Scientist: The target is a VapC family toxin from a type II toxin-antitoxin system: MVEVMKCLDTYALVEIVRENPNFAQYLNQDFVITDLTLAEFYGVLLRDDSEELAELWFRKLEINAVPVDREILREAVRFRYEYRKVGISLFDAVGYVFSLKKGLIFVTGDKEFERFSNVEFRKK
The starting binder is this nanobody: EVQLVESGGGLVQTGGSLRLSCTASGSISRFGFMGWYRQVPGTQYELVAGIIIERFILYEDSVKGRFTISRDNAKNTLYLQMNSLKPEDTGMYYCAGARPGDPNPSWGQGTQVTVSS

Modelled complex:
């Protein structure tokens, strides 16, 4: 089988911005993020850094961002509801369901995803 | 490593039915995800139907109401019942399964489904 492309969550993107060497590898790979992940990431940079940095990275990552249609959004909400006791964020539910639908590997730092398949769990 | 082998593909007329089977060389009870993907040459794989932890079922919108995914752990087999087939359902169908904690799914080699007009 061909190498499977990866879909990154917000945590991974933040670590890339922080120049964590354990995450630097992703900049040299083809990866995607959802539009929702890009939005969440932008908000994190606004909160924790500056508008200047948030704008810089938003423009840098636009090429990796893909739209999420309404059907994926609906299915992600259904998934989150089914597993509501786990405490999965809406952003991560969308990223995971999108990844499954596109045959991608979801890269996340959220421990709650260790129980699910098709996930590359990454910690700092 | 669990091997997955698809069967049940073939040539069928529009409106017909096929049942795909995916038989594993070992127990499928440890797969936290199993699903069917399809590919038209020159395109990316798209999920047709999937089961997460035997409970949560995903379907591609274009197949809802026509296709049914099911899983039989006793027979180590995943099924896809395909009814009311259309020419746009033509493609190579792959079975995939992944265990929790393993980012790399096991994939079968595929079975061809061809729907004639």
């Amino acid at each position: 089988m061909v190498e499977v492309m990866k879909c990154l969550d917000t945590y991974a993107l933040v670590e890339i911005v922080r120049e964590n060497p354990n995450f630097a590898q992703y900049l040299n790979q083809d990866f995607v993020i959802t539009d929702l992940t890009l939005a969440e990431f932008y908000g994190v940079l606004l909160r924790d850094d500056s508008e200047e940095l948030a704008e810089l990275w938003f423009r840098k990552l636009e090429i990796n961002a893909v739209p999420v249609d309404r059907e994926i959004l609906r299915e992600a909400v259904r998934f989150r509801y089914e597993y509501r006791k786990v405490g999965i964020s809406l952003f991560d539910a969308v990223g995971y369901v999108f990844s499954l639908k596109k045959g991608l590997i979801f890269v996340t730092g959220d421990k709650e995803f260790e129980r699910f398949s098709n996930v590359e769990f990454r910690k700092k | 490593e669990v091997q997955l082998v698809e069967s049940g593909g073939g040539l069928v007329q529009t409106g017909g039915s096929l049942r795909l089977s995916c038989t594993a060389s070992g127990s499928i009870s440890r797969f936290g995800f199993m699903g069917w993907y399809r590919q038209v040459p020159g395109t990316q794989y798209e999920l047709v139907a999937g089961i997460i932890i035997e409970r949560f079922i995903l379907y591609e919108d274009s197949v809802k109401g026509r296709f049914t995914i099911s899983r039989d752990n006793a027979k180590n087999t995943l099924y896809l019942q395909m009814n009311s087939l259309k020419p746009e359902d033509t493609g190579m169908y792959y079975c995939a399964g992944a265990r929790p904690g393993d980012p790399n799914p096991s994939w079968g080699q595929g079975t061809q489904v061809t729907v004639s007009s």
Numbering is sequential along each chain, with no antibody scheme. Where do they meet?

Colleague: Binder CDR2 lies against target E75, R78, F79, E82 and Y83, all helical. Binder F33 and L47 pack on target L100, CDR3 runs along target R115 to E120, and the framework forms salt bridges with target R74, E75 and K102. All structures and binding changes here are computed predictions, not observations.

Scientist: What do binder mutations I53->D, P103->V and N104->Y do? I53 packs on target Y83 and F116, P103 on target E120, and N104 grazes target I105.

Colleague: This design ranks lower than the start. The nanobody docks differently: D53 pairs with target K102, V103 makes a backbone hydrogen bond with target V4, and Y104 packs on target M1, V2 and E3. With everything repositioned, no single mutation can be blamed.

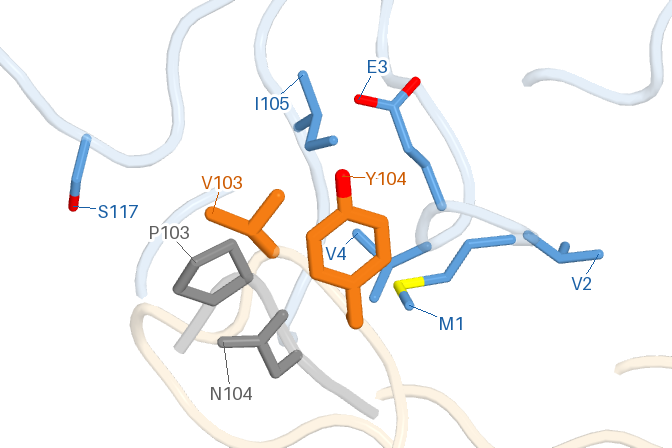
P103->V and N104->Y with target M1 to V4, I105 and S117, designs superimposed; old side chains are gray, new ones orange and target residues blue. In every panel, a dashed line is a polar contact in that particular model; some don't hold up in repeat predictions, and the text doesn't count them.

Scientist: From the start again, what about F56->T, A98->K and P105->Y? F56 covers target R78, F79, E82 and Y83, A98's backbone bonds to target S117, and P105 brushes target N118.

Colleague: The modelled interface deteriorates sharply, and no reliable pose emerges. Threonine probably cannot cover the helix as a phenyl ring does, though the other mutations may contribute.

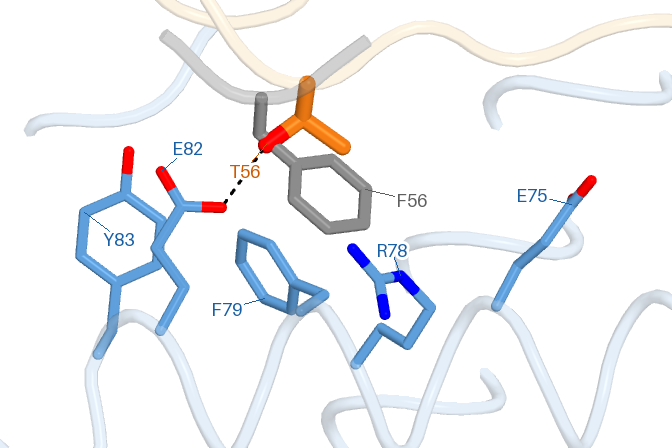
F56->T beside target E75, R78, F79, E82 and Y83.

Scientist: And G32->Q, R99->L and P100->A? G32 skims target S117, R99's backbone hydrogen-bonds to it, and P100 rests on target R115.

Colleague: The predicted effect is strongly negative. The placement is too uncertain to read contacts from, so the cause stays open.

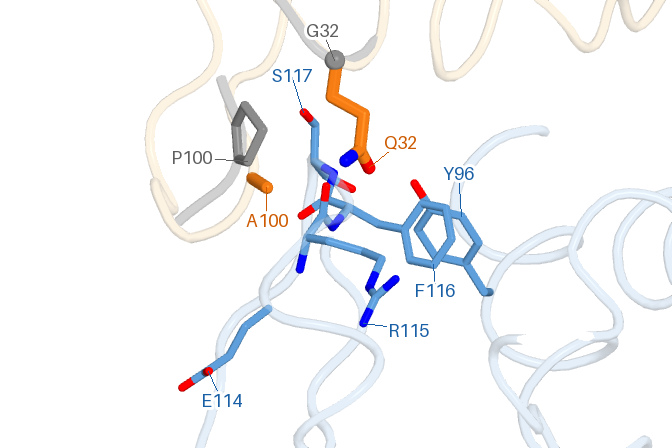
G32->Q and P100->A near target Y96 and E114 to S117.

Scientist: Take F33->A, I52->D and I57->E. F33 meets target L100 and S117, I52 packs on target F79, Y83, L100 and F116, and I57 hardly reaches target R78.

Colleague: That is a much poorer predicted binder, with no settled pose. Removing a ring and putting a charge against a hydrophobic patch plausibly undermines the central packing.

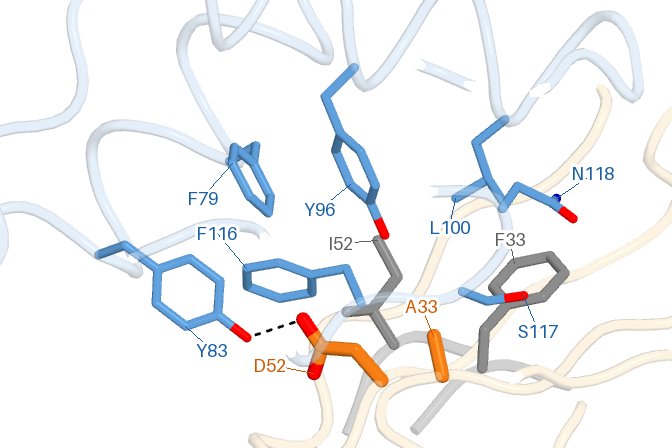
I52->D and F33->A among target F79, Y83, L100 and F116.

Scientist: How about G32->N, F56->L, Y59->K and P103->R? G32 is just within reach of target S117, F56 lies on the helix, Y59's backbone bonds to target K101, and P103 contacts target E120.

Colleague: It ranks far lower, and the model cannot place it with confidence. Lysine near target K101 might be repelled, but the mutations can't be separated.

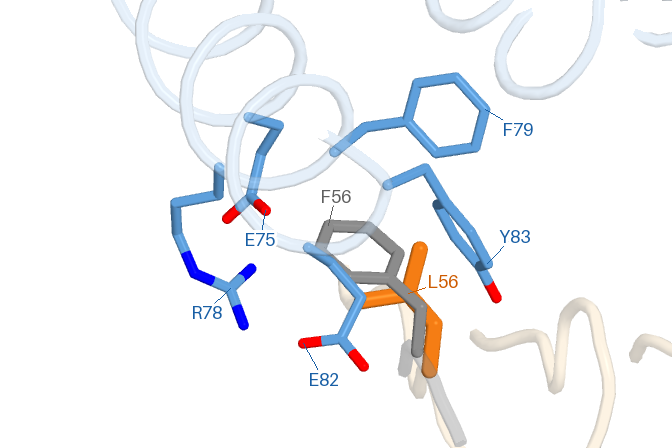
F56->L against target R78, F79, E82 and Y83.

Scientist: Within CDR3, what of P100->Y, G101->L and P105->T? P100 packs on target R115, G101 grazes target E114 and F116, and P105 brushes target N118.

Colleague: The modelled interface deteriorates greatly, leaving no dependable pose. Proline restricts a backbone and glycine permits unusual turns, so these replacements may reshape the loop.

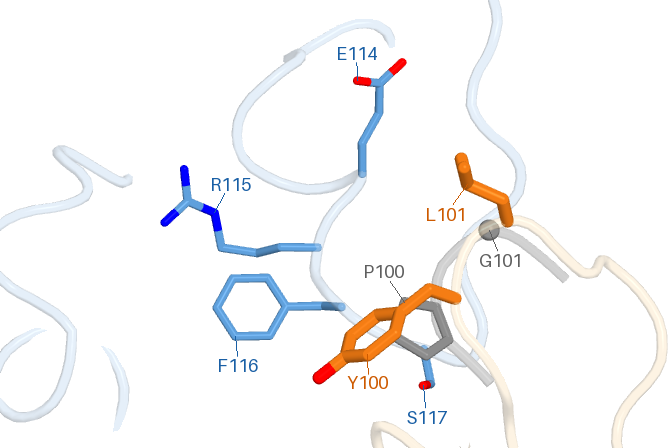
P100->Y and G101->L alongside target E114 to S117.

Scientist: Consider F33->S, A98->S and G101->D. F33 packs on target L100, its backbone and A98's bond to target S117, and G101 skims target E114 and F116.

Colleague: The design ranks much lower, without a trustworthy pose. Serine offers target L100 little hydrophobic surface, and aspartate could be repelled by target E114; either might matter.

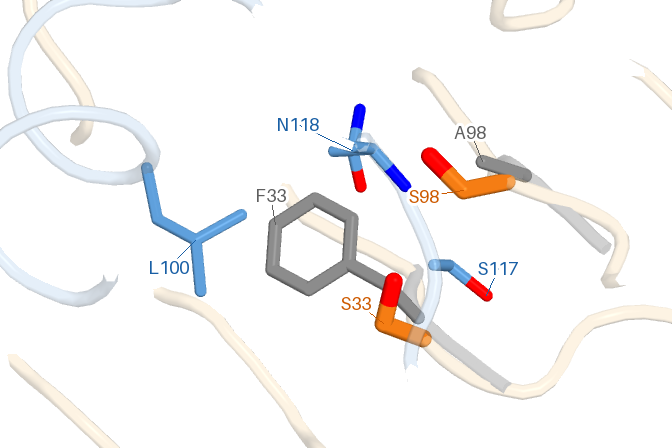
F33->S and A98->S near target L100, S117 and N118.

Scientist: What happens with F33->Y, R55->V, F56->E and D102->I? F33 sits on target L100 and F56 on the helix, while R55 lightly touches target E82 and Y83, and D102 target N118.

Colleague: The predicted effect is negative. The binder relocates, with Y33 on target V4, M5 and L104, V55 on target V66, P67 and F98, and E56 on target V66; I102 finds no lasting partner. Glutamate may be unwelcome at its original site beside target F79 and E82.

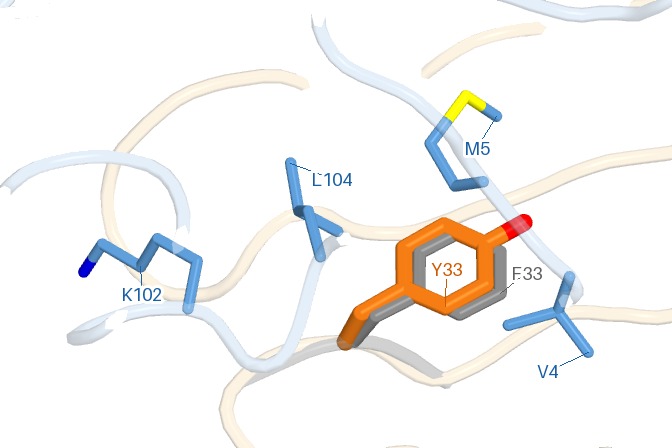
F33->Y with target V4, M5, K102 and L104, designs superimposed.

Scientist: And F33->L, I53->L and F56->M, all hydrophobic swaps? The old residues pack on target L100, on target Y83 and F116, and on the helix, respectively.

Colleague: It is a poorer predicted binder. All keep those partners, L33 adds target N118, and binder R55 and G101 gain hydrogen bonds to the target backbone. The contacts don't explain the drop; perhaps flat rings fit more snugly.

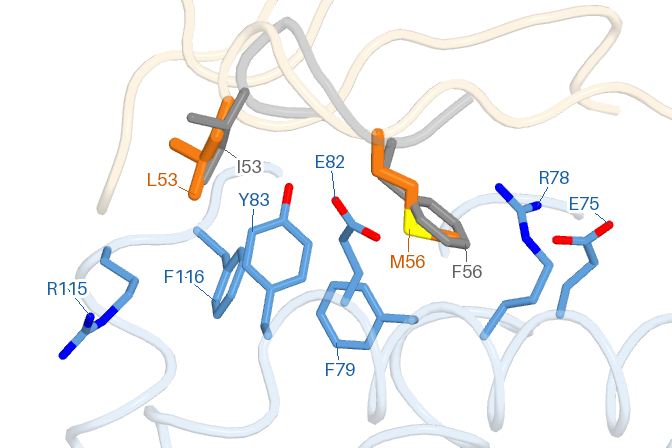
F56->M and I53->L beside target R78, F79, E82, Y83 and F116.

Scientist: What about R55->T, D102->E and N104->Y? The old contacts are all faint: R55 with target E82 and Y83, D102 with target N118, and N104 with target I105.

Colleague: The modelled interface improves, making this the current lead, with all three carried forward. Y104 packs on target V4, K6 and I105 and hydrogen-bonds to K6. T55 and E102 remain marginal, and binder I52 loses its backbone bond to target Y83. Tyrosine's longer reach is a plausible reason, but it isn't isolated, and it also appears in the first design, which docks differently.

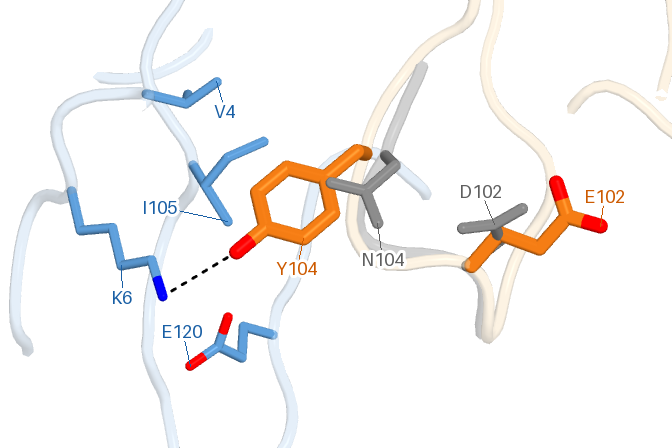
N104->Y and D102->E with target V4, K6, I105 and E120.

Scientist: On that lead, how do Y59->W, G101->F and P105->D fare? Y59's backbone bonds to target K101, G101 grazes target E114 and F116, and P105 brushes target I105 and N118.

Colleague: They rank far below the current lead, with no convincing pose. A ring replacing glycine may crowd or distort CDR3.

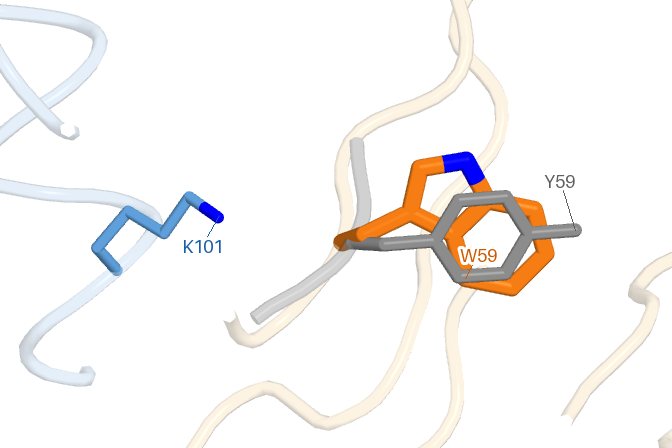
Y59->W next to target K101.

Scientist: And F33->I, E102->N and P103->S? F33 contacts target L100 and S117, E102 skims target V119, and P103 packs on target E120.

Colleague: The predicted effect is heavily negative. The pose shifts: I33 still packs on target L100 but loses the backbone bond to target S117, N102 bonds to target F121, and S103 has only glancing contacts. Binder D61 also loses its salt bridge with target R74, suggesting that the disturbance spreads to the framework.

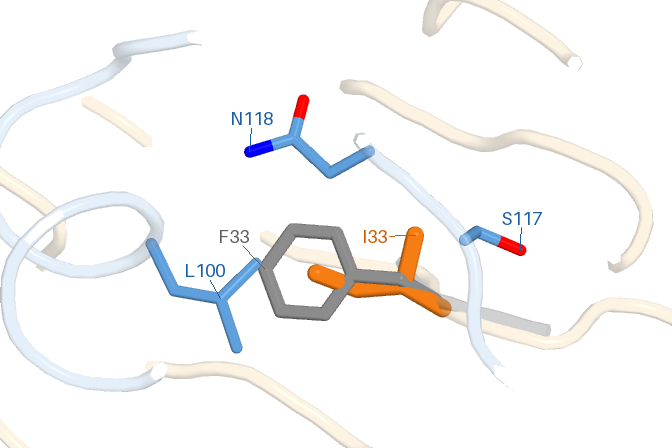
F33->I beside target L100, S117 and N118.

Scientist: What of G32->E, T55->F, Y59->D and P100->I? G32's backbone now bonds to target S117, and Y59's to target K101. T55 grazes target E82, and P100 rests on target R115.

Colleague: This is a far poorer predicted binder. Its pose is unresolved, so there are no contacts to explain why.

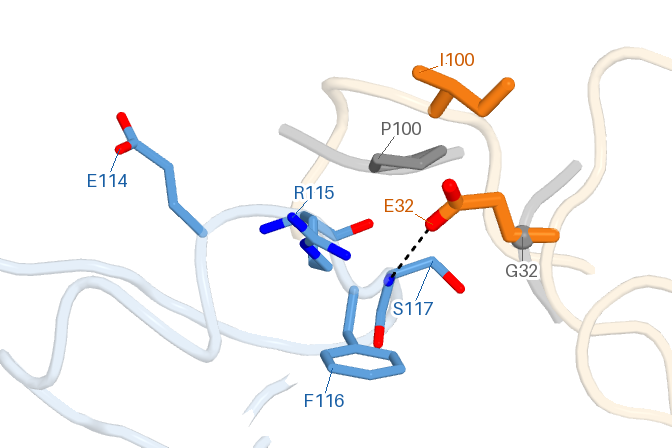
G32->E and P100->I near target E114 to S117.

Scientist: Take T55->I, F56->S, R99->G and G101->L. F56 packs on target R78, F79 and E82. T55 lightly touches target E82, R99 target S117, and G101 target E114 and F116.

Colleague: The modelled interface deteriorates badly. The binder docks another way, with I55 on target V66, P67, F98 and K102, while S56, G99 and L101 contact little or nothing. As with V55 and E56 earlier, a hydrophobic 55 without the neighbouring ring may favor this other patch.

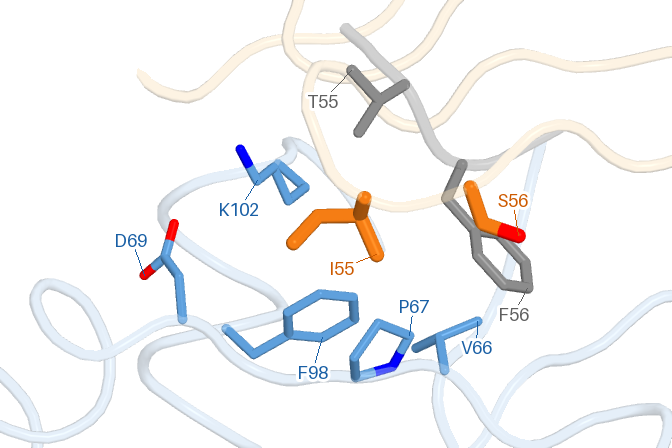
T55->I and F56->S with target V66, P67, F98 and K102, designs superimposed.

Scientist: How about G32->Q, I53->D, P100->A and P103->V? G32's backbone bonds to target S117, I53 packs on target Y83 and F116, P100 on target R115, and P103 on target E120.

Colleague: It ranks higher and becomes the current lead, keeping all four. Q32 hydrogen-bonds to the backbone of target R115 and S117 and packs on target F116. D53 bonds to target Y83 and forms a salt bridge with R115, which A100 now only grazes. V103 packs on target I105, V119 and E120. Binder I57, G101 and E102 gain backbone bonds, while F33 and Y59 lose theirs and I52 leaves target F116.

The new polar pairings and wider strand packing probably outweigh those losses. Each mutation also occurs in an earlier, lower-ranked design, so the combination seems to matter.

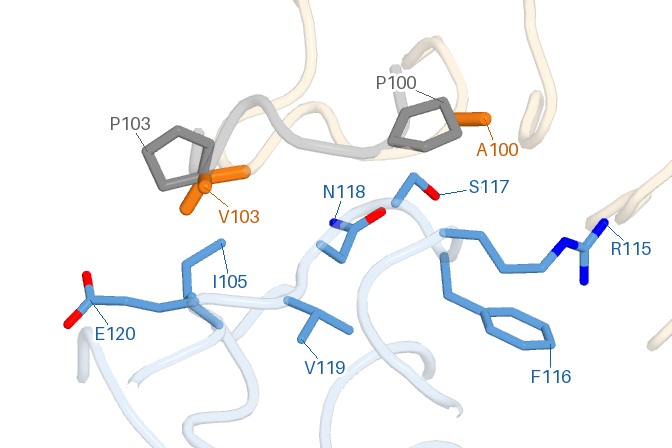
P103->V and P100->A along target I105 and R115 to E120.

Scientist: From there, what do D53->G, F56->M, I57->V and V103->H do? D53 pairs with target Y83 and R115, F56 covers target R78, F79 and E82, I57's backbone bonds to target R78, and V103 packs on target I105, V119 and E120.

Colleague: The predicted effect is negative. M56 and V57 keep their contacts, but G53 cannot form the salt bridge and H103 misses target I105. Binder Q32 trades its bond to target S117 for one to target Y83, and binder D61 separates from target R74. The lost charge pairs are a likely cause.

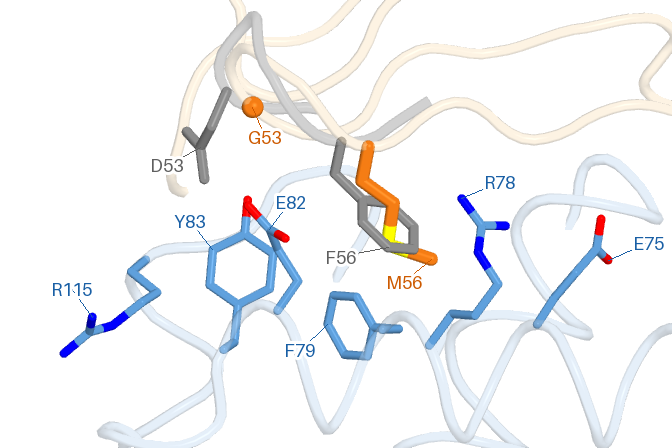
F56->M and D53->G near target R78, F79, E82, Y83 and R115.

Scientist: Which design is best overall?

Colleague: The one carrying G32->Q, I53->D, R55->T, P100->A, D102->E, P103->V and N104->Y. It is a far better predicted binder than the start, with a confidently modelled interface: EVQLVESGGGLVQTGGSLRLSCTASGSISRFQFMGWYRQVPGTQYELVAGIIDETFILYEDSVKGRFTISRDNAKNTLYLQMNSLKPEDTGMYYCAGARAGEVYPSWGQGTQVTVSS

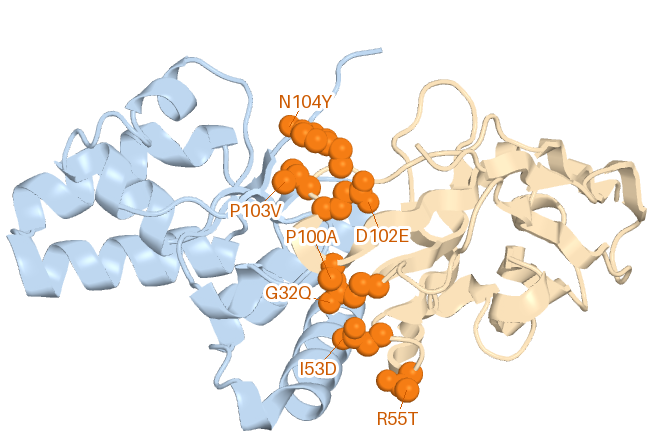
The final complex, with the target pale blue, the binder pale orange and side chains that differ from the start as orange spheres.

Scientist: So what does this target want from a binder?

Colleague: The predictions favor a hydrophobic centre: binder F33 on target L100, binder I52 on target F79 and L100, and binder F56 across target R78, F79 and E82. Around it they favor a hydrogen-bonding glutamine at binder 32, an acid at 53 facing target Y83 and R115, and valine and tyrosine at 103 and 104 against target I105. Binder E46, D61 and K64 supply salt bridges to target K102, R74 and E75, and CDR3 pairs its backbone with target R115 and N118.

They disfavor replacing either phenylalanine, charging position 52, or changing G101, Y59 or P105. Those mutations always come with others, so these warnings are inferences from combinations.